# Mutations in a minibinder against an Entamoeba histolytica coiled-coil protein

The binder covers a largely hydrophobic helical surface, edged with charged residues and lying mostly in the C-terminal part of the target, a coiled-coil protein from Entamoeba histolytica. The binder is an 84-residue miniprotein that meets this surface with three helices.

Target sequence: MQTPENPEITELKNQLEQLKVQKNELVQKKEEIEKQKSSTYLKSLLQQQNKQINQNCSELISKLMSNEITFDEFSTKFIELKTNSHLNIMLMGK

Starting binder sequence: MSLLELLAEFDDDDDIKEKVKELVALFKDEIKDVVKEIYKGKPKKNGDDDDDDEEAEKLVDKFVKEIEKNLYKKFKKLIKAANN

Structure prediction before any mutation:
């Protein structure tokens, strides 16, 4: 034990304190990642996807009315979009 | 809660079919509205409105059945992937 304190001991104390700060930051980041995997986050992603699906359905209707796509093309894409929307609602229902 | 946990709650084929029918029934009116919009935008043959109504109902029934079939297939596929 040195008195006064050795510069090497002071440096090790500083390094230890920095490692404690880094550990706490990593623990907080891990907790945020685990929270993002929660059911609430999944529902938010599915809700965002459904907003996009609704917009795509409106675009499909507009393209059909302007004769940009055929009825067969519309039907195939519309069925797919509505299928995915209903699947998302099933997944959110829990 | 993960996607795997949500999917694991559907254990039985009858549960899947019942939920699929429930969901599509909830949105049948939306499908009807889209079909009505399509037929309002089409050129009509000499004012034959009764044929358009019957044809529209058949198209709604077709979309409902196809969406149910596709939803059932996709949901079973996701359950299998989640259980692997």
């Amino acid at each position: 034990m040195q008195t006064p304190e050795n510069p090497e001991i002071t440096e090790l104390k500083n390094q230890l304190e920095q490692l404690k700060v880094q550990k706490n930051e990593l623990v907080q980041k891990k907790e945020e990642i685990e929270k993002q995997k929660s059911s609430t986050y999944l529902k938010s992603l599915l809700q965002q996807q459904n907003k996009q699906i609704n917009q795509n359905c409106s675009e499909l209707i507009s393209k059909l009315m302007s004769n940009e796509i055929t009825f067969d093309e519309f039907s195939t894409k519309f069925i797919e979009l509505k299928t995915n929307s209903h699947l998302n609602i099933m997944l959110m229902g829990k | 809660m993960s996607l795997l946990e949500l999917l694991a709650e559907f254990d039985d084929d009858d549960d899947i079919k019942e939920k699929v029918k429930e969901l599509v029934a909830l949105f049948k009116d939306e499908i009807k509205d889209v079909v009505k919009e399509i037929y309002k935008g089409k050129p009509k043959k000499n004012g034959d409105d009764d044929d358009d109504d019957e044809e529209a109902e058949k198209l709604v029934d077709k979309f409902v059945k196809e969406i149910e079939k596709n939803l059932y297939k996709k949901f079973k596929k996701l359950i299998k992937a989640a259980n692997n």

All structures and binding outcomes here come from computation, and none is measured. Each variant mutates the current lead, the best binder so far, and is compared with it.

Variant 1. Leu7 to His and Leu71 to Gln alter two hydrophobic contacts: Leu7 rests on target Leu91, and Leu71 on target Thr83, His86, Leu87 and Met90. Once both mutations are made, the binder is predicted to grip more loosely than the starting design, which remains the lead. No reliable binding arrangement emerges. Polar groups probably suit this oily surface poorly, though either mutation could be responsible.

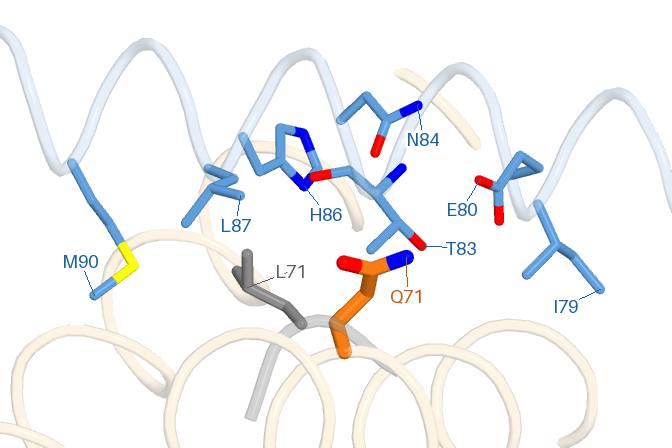
Leu71 to Gln, overlaid on the earlier design's pose near target Thr83, His86, Leu87 and Met90, with the old side chain gray, the new one orange and target residues blue. Here and below, any dashes link polar atoms that lie close in one sampled model; the text counts only contacts that most of the models share.

Variant 2. Leu3 to Pro changes a first-helix residue touching target Leu42 and Leu91, and Phe75 to Met a third-helix residue touching target Leu87 and Met90. Modelled binding moves sharply upward, and this variant becomes the lead. Pro3 keeps both partners, while Met75 keeps only Met90. Binder Val20 and Leu71 lose target Met90, and binder Leu23 loses target Ile89, so added contact does not explain the gain. Proline may stabilize the start of its helix, or flexible methionine may fit better than a rigid ring.

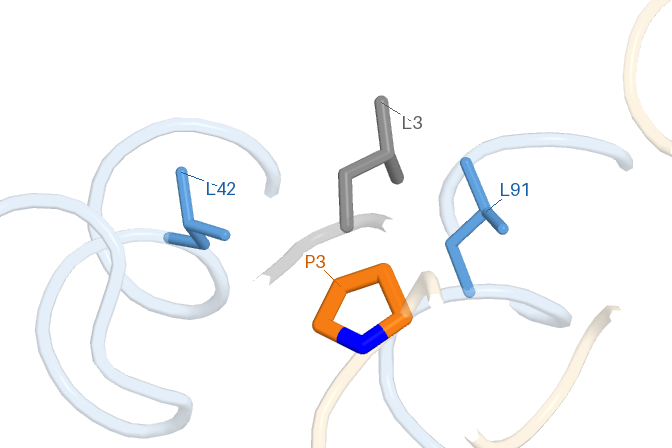
Leu3 to Pro, with target Leu42 and Leu91.

Variant 3. Glu30 to Ile replaces the salt-bridge partner of target Lys82, and Ile67 to Tyr replaces a residue lying against target Ile79 and Lys82. The pair is predicted to be strongly affinity-reducing and is dropped. The binder's placement becomes uncertain. Loss of the charge pair, crowding by tyrosine, or both could account for this.

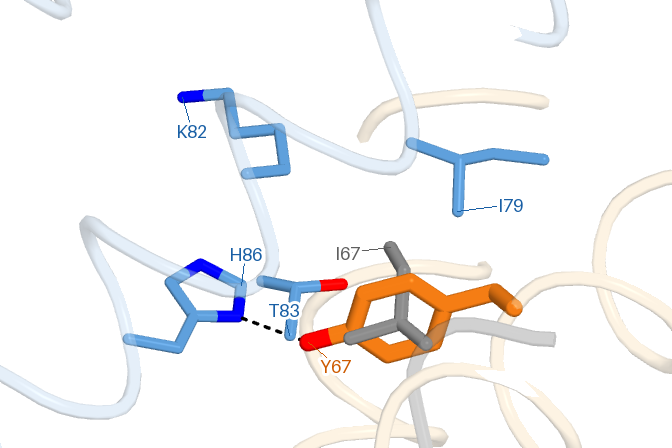
Ile67 to Tyr, with target Ile79, Lys82, Thr83 and His86.

Variant 4. Leu6 to Ala shortens a side chain touching target Leu91, and Phe63 to Ile removes a ring set among target Phe74, Ser75, Phe78 and Ile79. Following these mutations, the complex shows severely impaired predicted binding, and the lead stands. The model finds no dependable docking position. Both replacements are smaller and may leave hydrophobic space unfilled.

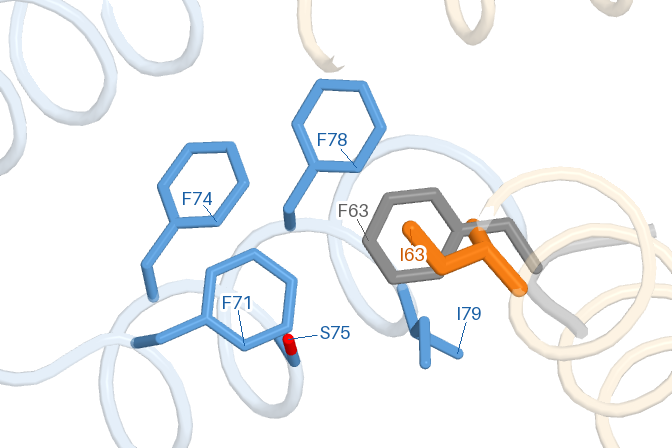
Phe63 to Ile, with target Phe71, Phe74, Ser75, Phe78 and Ile79.

Variant 5. Phe27 to Gln changes a second-helix residue that contacts target His86 and Ile89. This binder is a comparable hit to the current lead in the prediction and is not adopted. Gln27 reaches the same two residues, suggesting that the site does not require an aromatic ring.

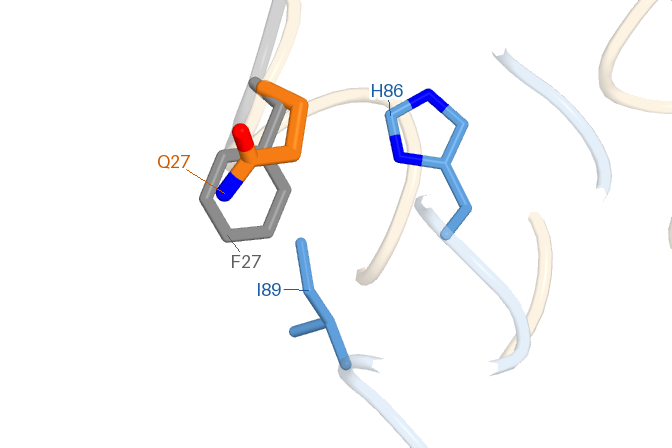
Phe27 to Gln, with target His86 and Ile89.

Variant 6. Leu71 to Tyr enlarges the residue seated against target Thr83, His86 and Leu87. With this mutation, the binder is expected to hold the target far more loosely than the current lead, which is retained. No trustworthy bound structure results. The mutation stands alone, so the loss belongs to it, probably because a long, rigid ring cannot fit where leucine does.

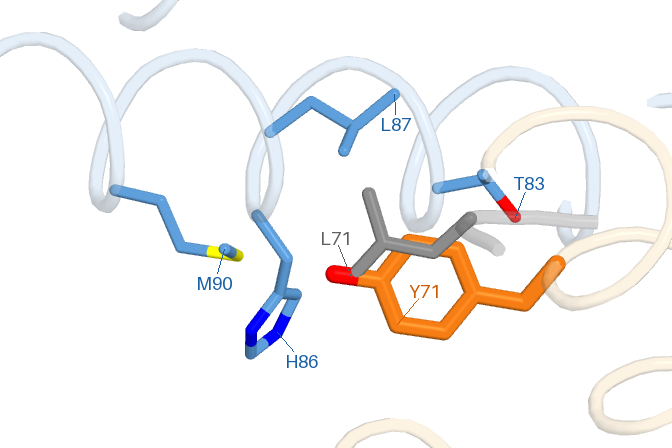
Leu71 to Tyr, with target Thr83, His86, Leu87 and Met90.

Variant 7. Leu23 to Ser puts a small polar residue where leucine touches target Met90. Per the model, binding moves upward, and the mutation is carried forward. Ser23 still touches Met90, binder Val20 and Leu71 regain it, and binder Met75 gains target Leu87. Binder Val24 loses target His86, and binder Leu71 loses target Thr83. The smaller side chain plausibly lets its neighbors close around Met90.

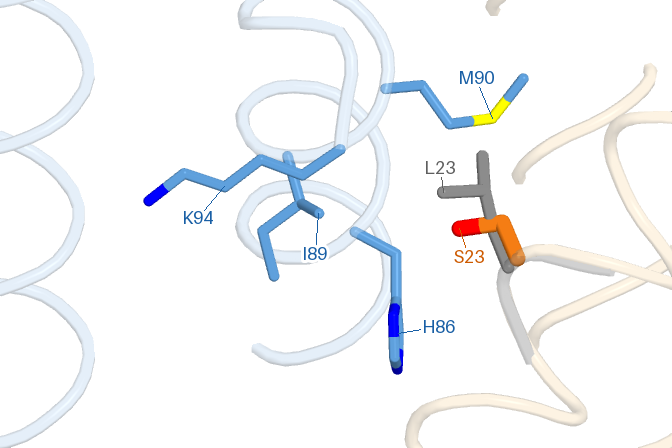
Leu23 to Ser, with target His86, Ile89, Met90 and Lys94.

Variant 8. Ser2 to Thr alters a loop residue that grazes target Ser39, and Glu5 to Met a first-helix residue that forms a salt bridge with target Lys35. The model treats the pair as strongly affinity-reducing, so the lead is unchanged. Neither new residue maintains contact with the target. The lost salt bridge is a plausible cause, but the threonine may also contribute.

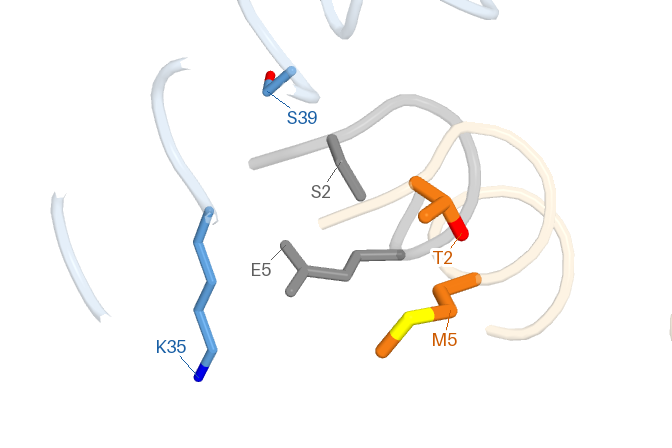
Glu5 to Met and Ser2 to Thr, with target Lys35 and Ser39.

Variant 9. Pro3 to Leu restores the original residue beside target Leu42 and Leu91, while Leu59 to Ile reshapes the side chain on target Phe71. The complex shows greatly impaired computed binding, and both mutations are discarded. Each new residue keeps the same partners, leaving the drop unexplained by contacts. It is consistent with a benefit from proline, although isoleucine's branching near the backbone could also disturb the third helix.

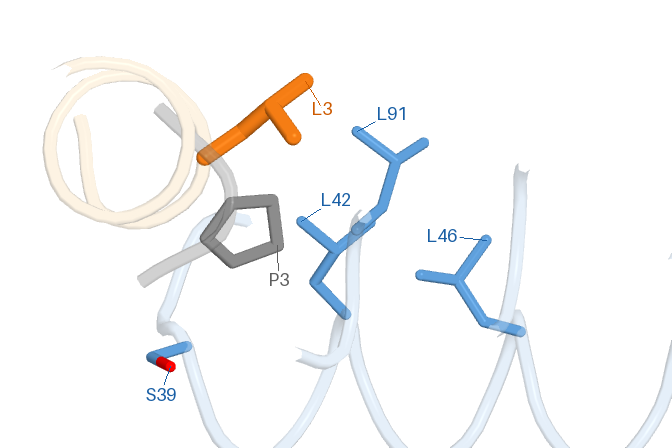
Pro3 to Leu, with target Ser39, Leu42, Leu46 and Leu91.

Variant 10. Glu37 to Ile changes a residue that only brushes target Ile61, and Leu71 to Lys one that contacts target His86, Leu87 and Met90. This binder is a much weaker predicted hit than the current lead and is set aside. Ile37 makes only glancing contact with target Ile61 and Met65. Lys71 keeps His86 and Leu87 but loses Met90, as do binder Val20 and Ser23, while binder Glu30 gains packing against target Lys82. A charge at position 71 probably disrupts the cluster around Met90, though its effect is not isolated.

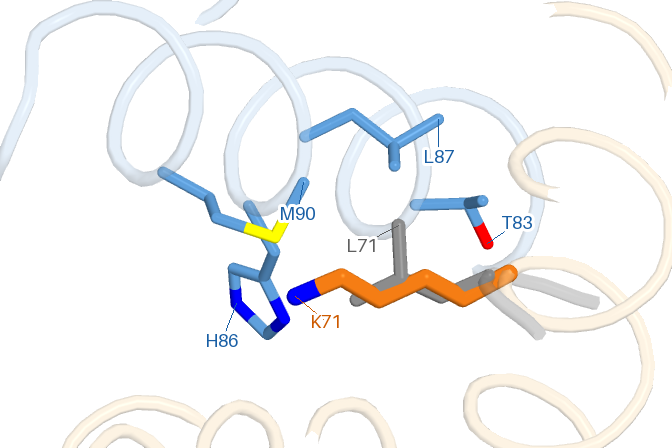
Leu71 to Lys, with target Thr83, His86, Leu87 and Met90.

Variant 11. Glu66 to Lys reverses the charge of a third-helix residue lying on target Ile79. The binder is predicted to grip about as tightly as the current lead, which stays in place. Lys66 keeps the contact, which likely depends on the hydrocarbon stem that both side chains share.

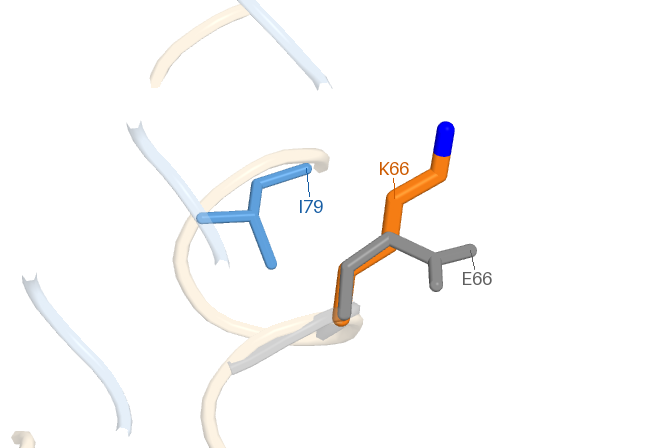
Glu66 to Lys, with target Ile79.

Variant 12. Gly41 to Asn adds a side chain to a loop position that scarcely reaches target Met65. Modelled binding moves neither up nor down, and the lead keeps glycine. Asn41 now rests against Met65, but this peripheral contact appears to add little.

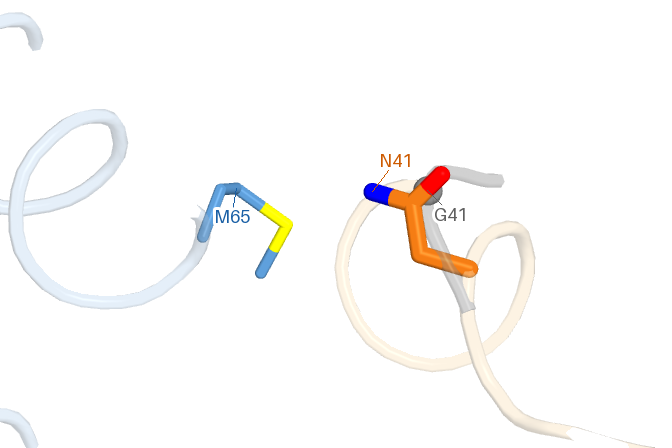
Gly41 to Asn, with target Met65.

Variant 13. Met75 to Lys places a charge where methionine meets target Leu87 and Met90. The mutation is computed to be strongly affinity-reducing and is not kept. Lys75 has no stable target contact, and binder Pro3 loses target Leu91, although binder Phe10 gains target Lys94. Lysine resembles methionine in length, so the likely problem is the cost of burying its charged tip.

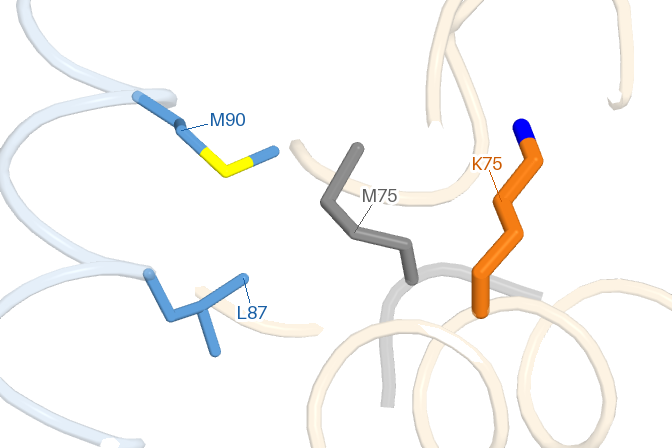
Met75 to Lys, with target Leu87 and Met90.

Variant 14. Met1 to Gln changes the terminal residue, in light contact with target Ser39 and Lys43, and Phe27 to Lys replaces the ring on target His86 and Ile89. The complex shows improved predicted binding, and this variant takes over as lead. Gln1 makes a backbone hydrogen bond to Lys43, and Lys27 keeps both partners. Binder Ser23 gains hydrogen bonds to target His86, including one involving backbone, and binder Val24 touches His86 again. These polar links may explain the gain, which cannot be assigned to either mutation alone.

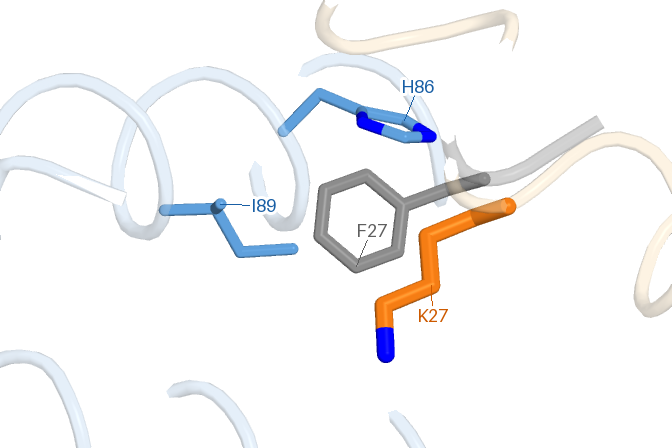
Phe27 to Lys, with target His86 and Ile89.

Variant 15. Pro3 to Phe and Lys27 to His put aromatic rings at the positions facing target Leu42 and Leu91, and target His86 and Ile89, respectively. The binder is a far weaker modelled hit, so the lead holds. Both positions keep their partners, and binder Phe10, Phe63 and Ile67 gain target Met90, Phe74 and His86, respectively. However, the backbone hydrogen bonds of binder Gln1 and Ser23 disappear, as does the contact of binder Leu7 with target Leu91. The rings may shift the binder out of alignment.

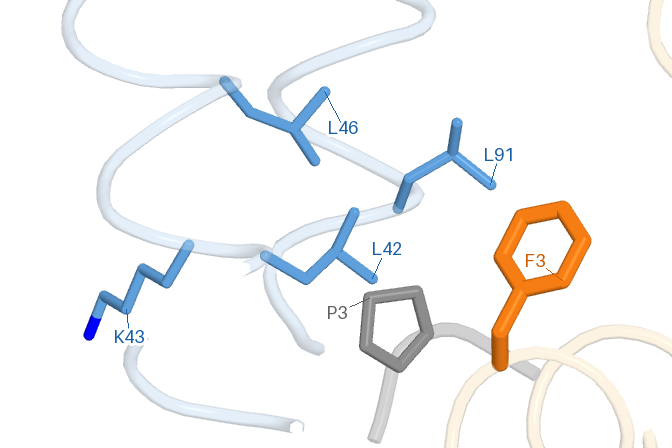
Pro3 to Phe, with target Leu42, Lys43, Leu46 and Leu91.

Variant 16. Gln1 to Leu changes the residue with a backbone hydrogen bond to target Lys43. The binder is expected to hold the target about as tightly as the current lead, and glutamine is retained. Leu1 makes the same bond, suggesting that this link does not need glutamine's side chain.

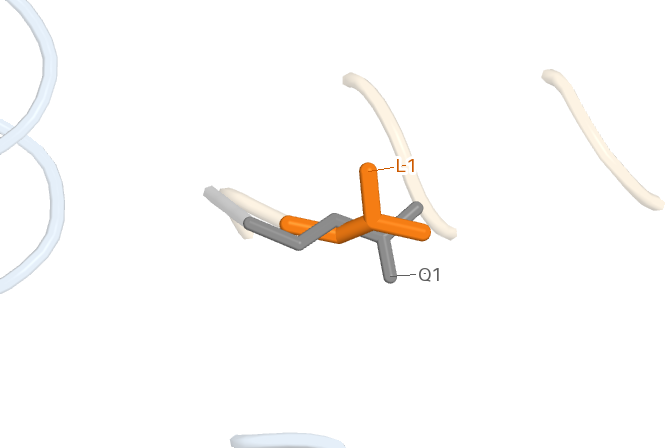
Gln1 to Leu, with no target residue near enough to be drawn.

Variant 17. Lys27 to Gln alters the contact with target His86 and Ile89, and Phe63 to Leu the contact with target Ser75, Phe78 and Ile79. Predicted binding moves steeply downward, and the lead is unchanged. Gln27 loses Ile89 and Leu63 loses Ser75, while binder Lys19 replaces Val20 against target Met90. Glutamine at position 27 is tolerated in variant 5, so suspicion falls on the missing ring at 63, although the surrounding sequence differs.

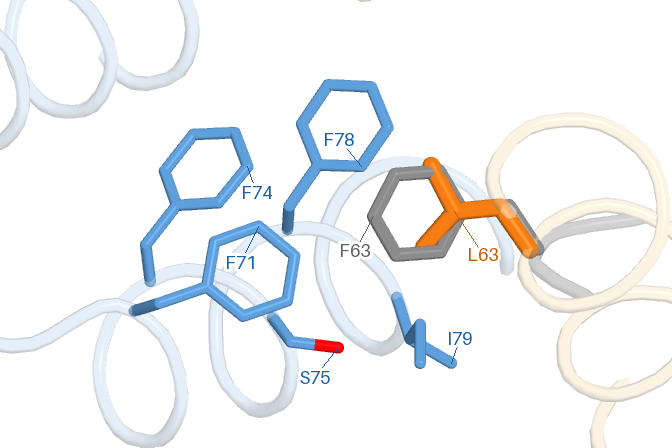
Phe63 to Leu, with target Phe71, Phe74, Ser75, Phe78 and Ile79.

The best design overall is variant 14, which carries Met1 to Gln, Leu3 to Pro, Leu23 to Ser, Phe27 to Lys and Phe75 to Met. Its interface is modelled with confidence, and it is predicted to bind far better than the starting design.

Final binder sequence: QSPLELLAEFDDDDDIKEKVKESVALKKDEIKDVVKEIYKGKPKKNGDDDDDDEEAEKLVDKFVKEIEKNLYKKMKKLIKAANN

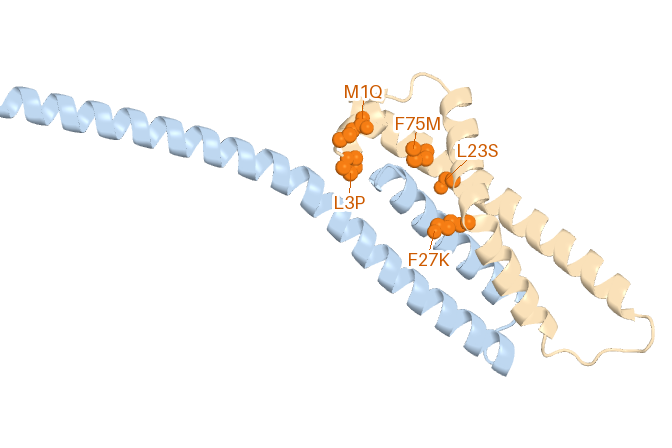
The whole final complex, with the target pale blue, the binder pale orange and side chains that differ from the start as orange spheres.

The predictions favor close, uncharged packing around target Leu87 and Met90, with leucine at binder position 71, methionine at 75 and a small serine at 23, which can also hydrogen-bond to target His86. They favor keeping binder Phe63 against target Phe78 and Ile79, and Pro3 beside target Leu42 and Leu91. Binder Glu30, paired with target Lys82, and Glu5, which can pair with target Lys35, also appear worth keeping. The evidence for Phe63, Pro3 and both glutamates comes only from paired mutations.

Binder positions 1, 27, 41 and 66 each tolerate a change of chemistry, and the best design has lysine at 27. The clearest things to avoid are a bulky ring at 71 and a charge at 75. With less certainty, the predictions also disfavor polar or charged residues at 71, smaller side chains at 63 and replacement of Pro3.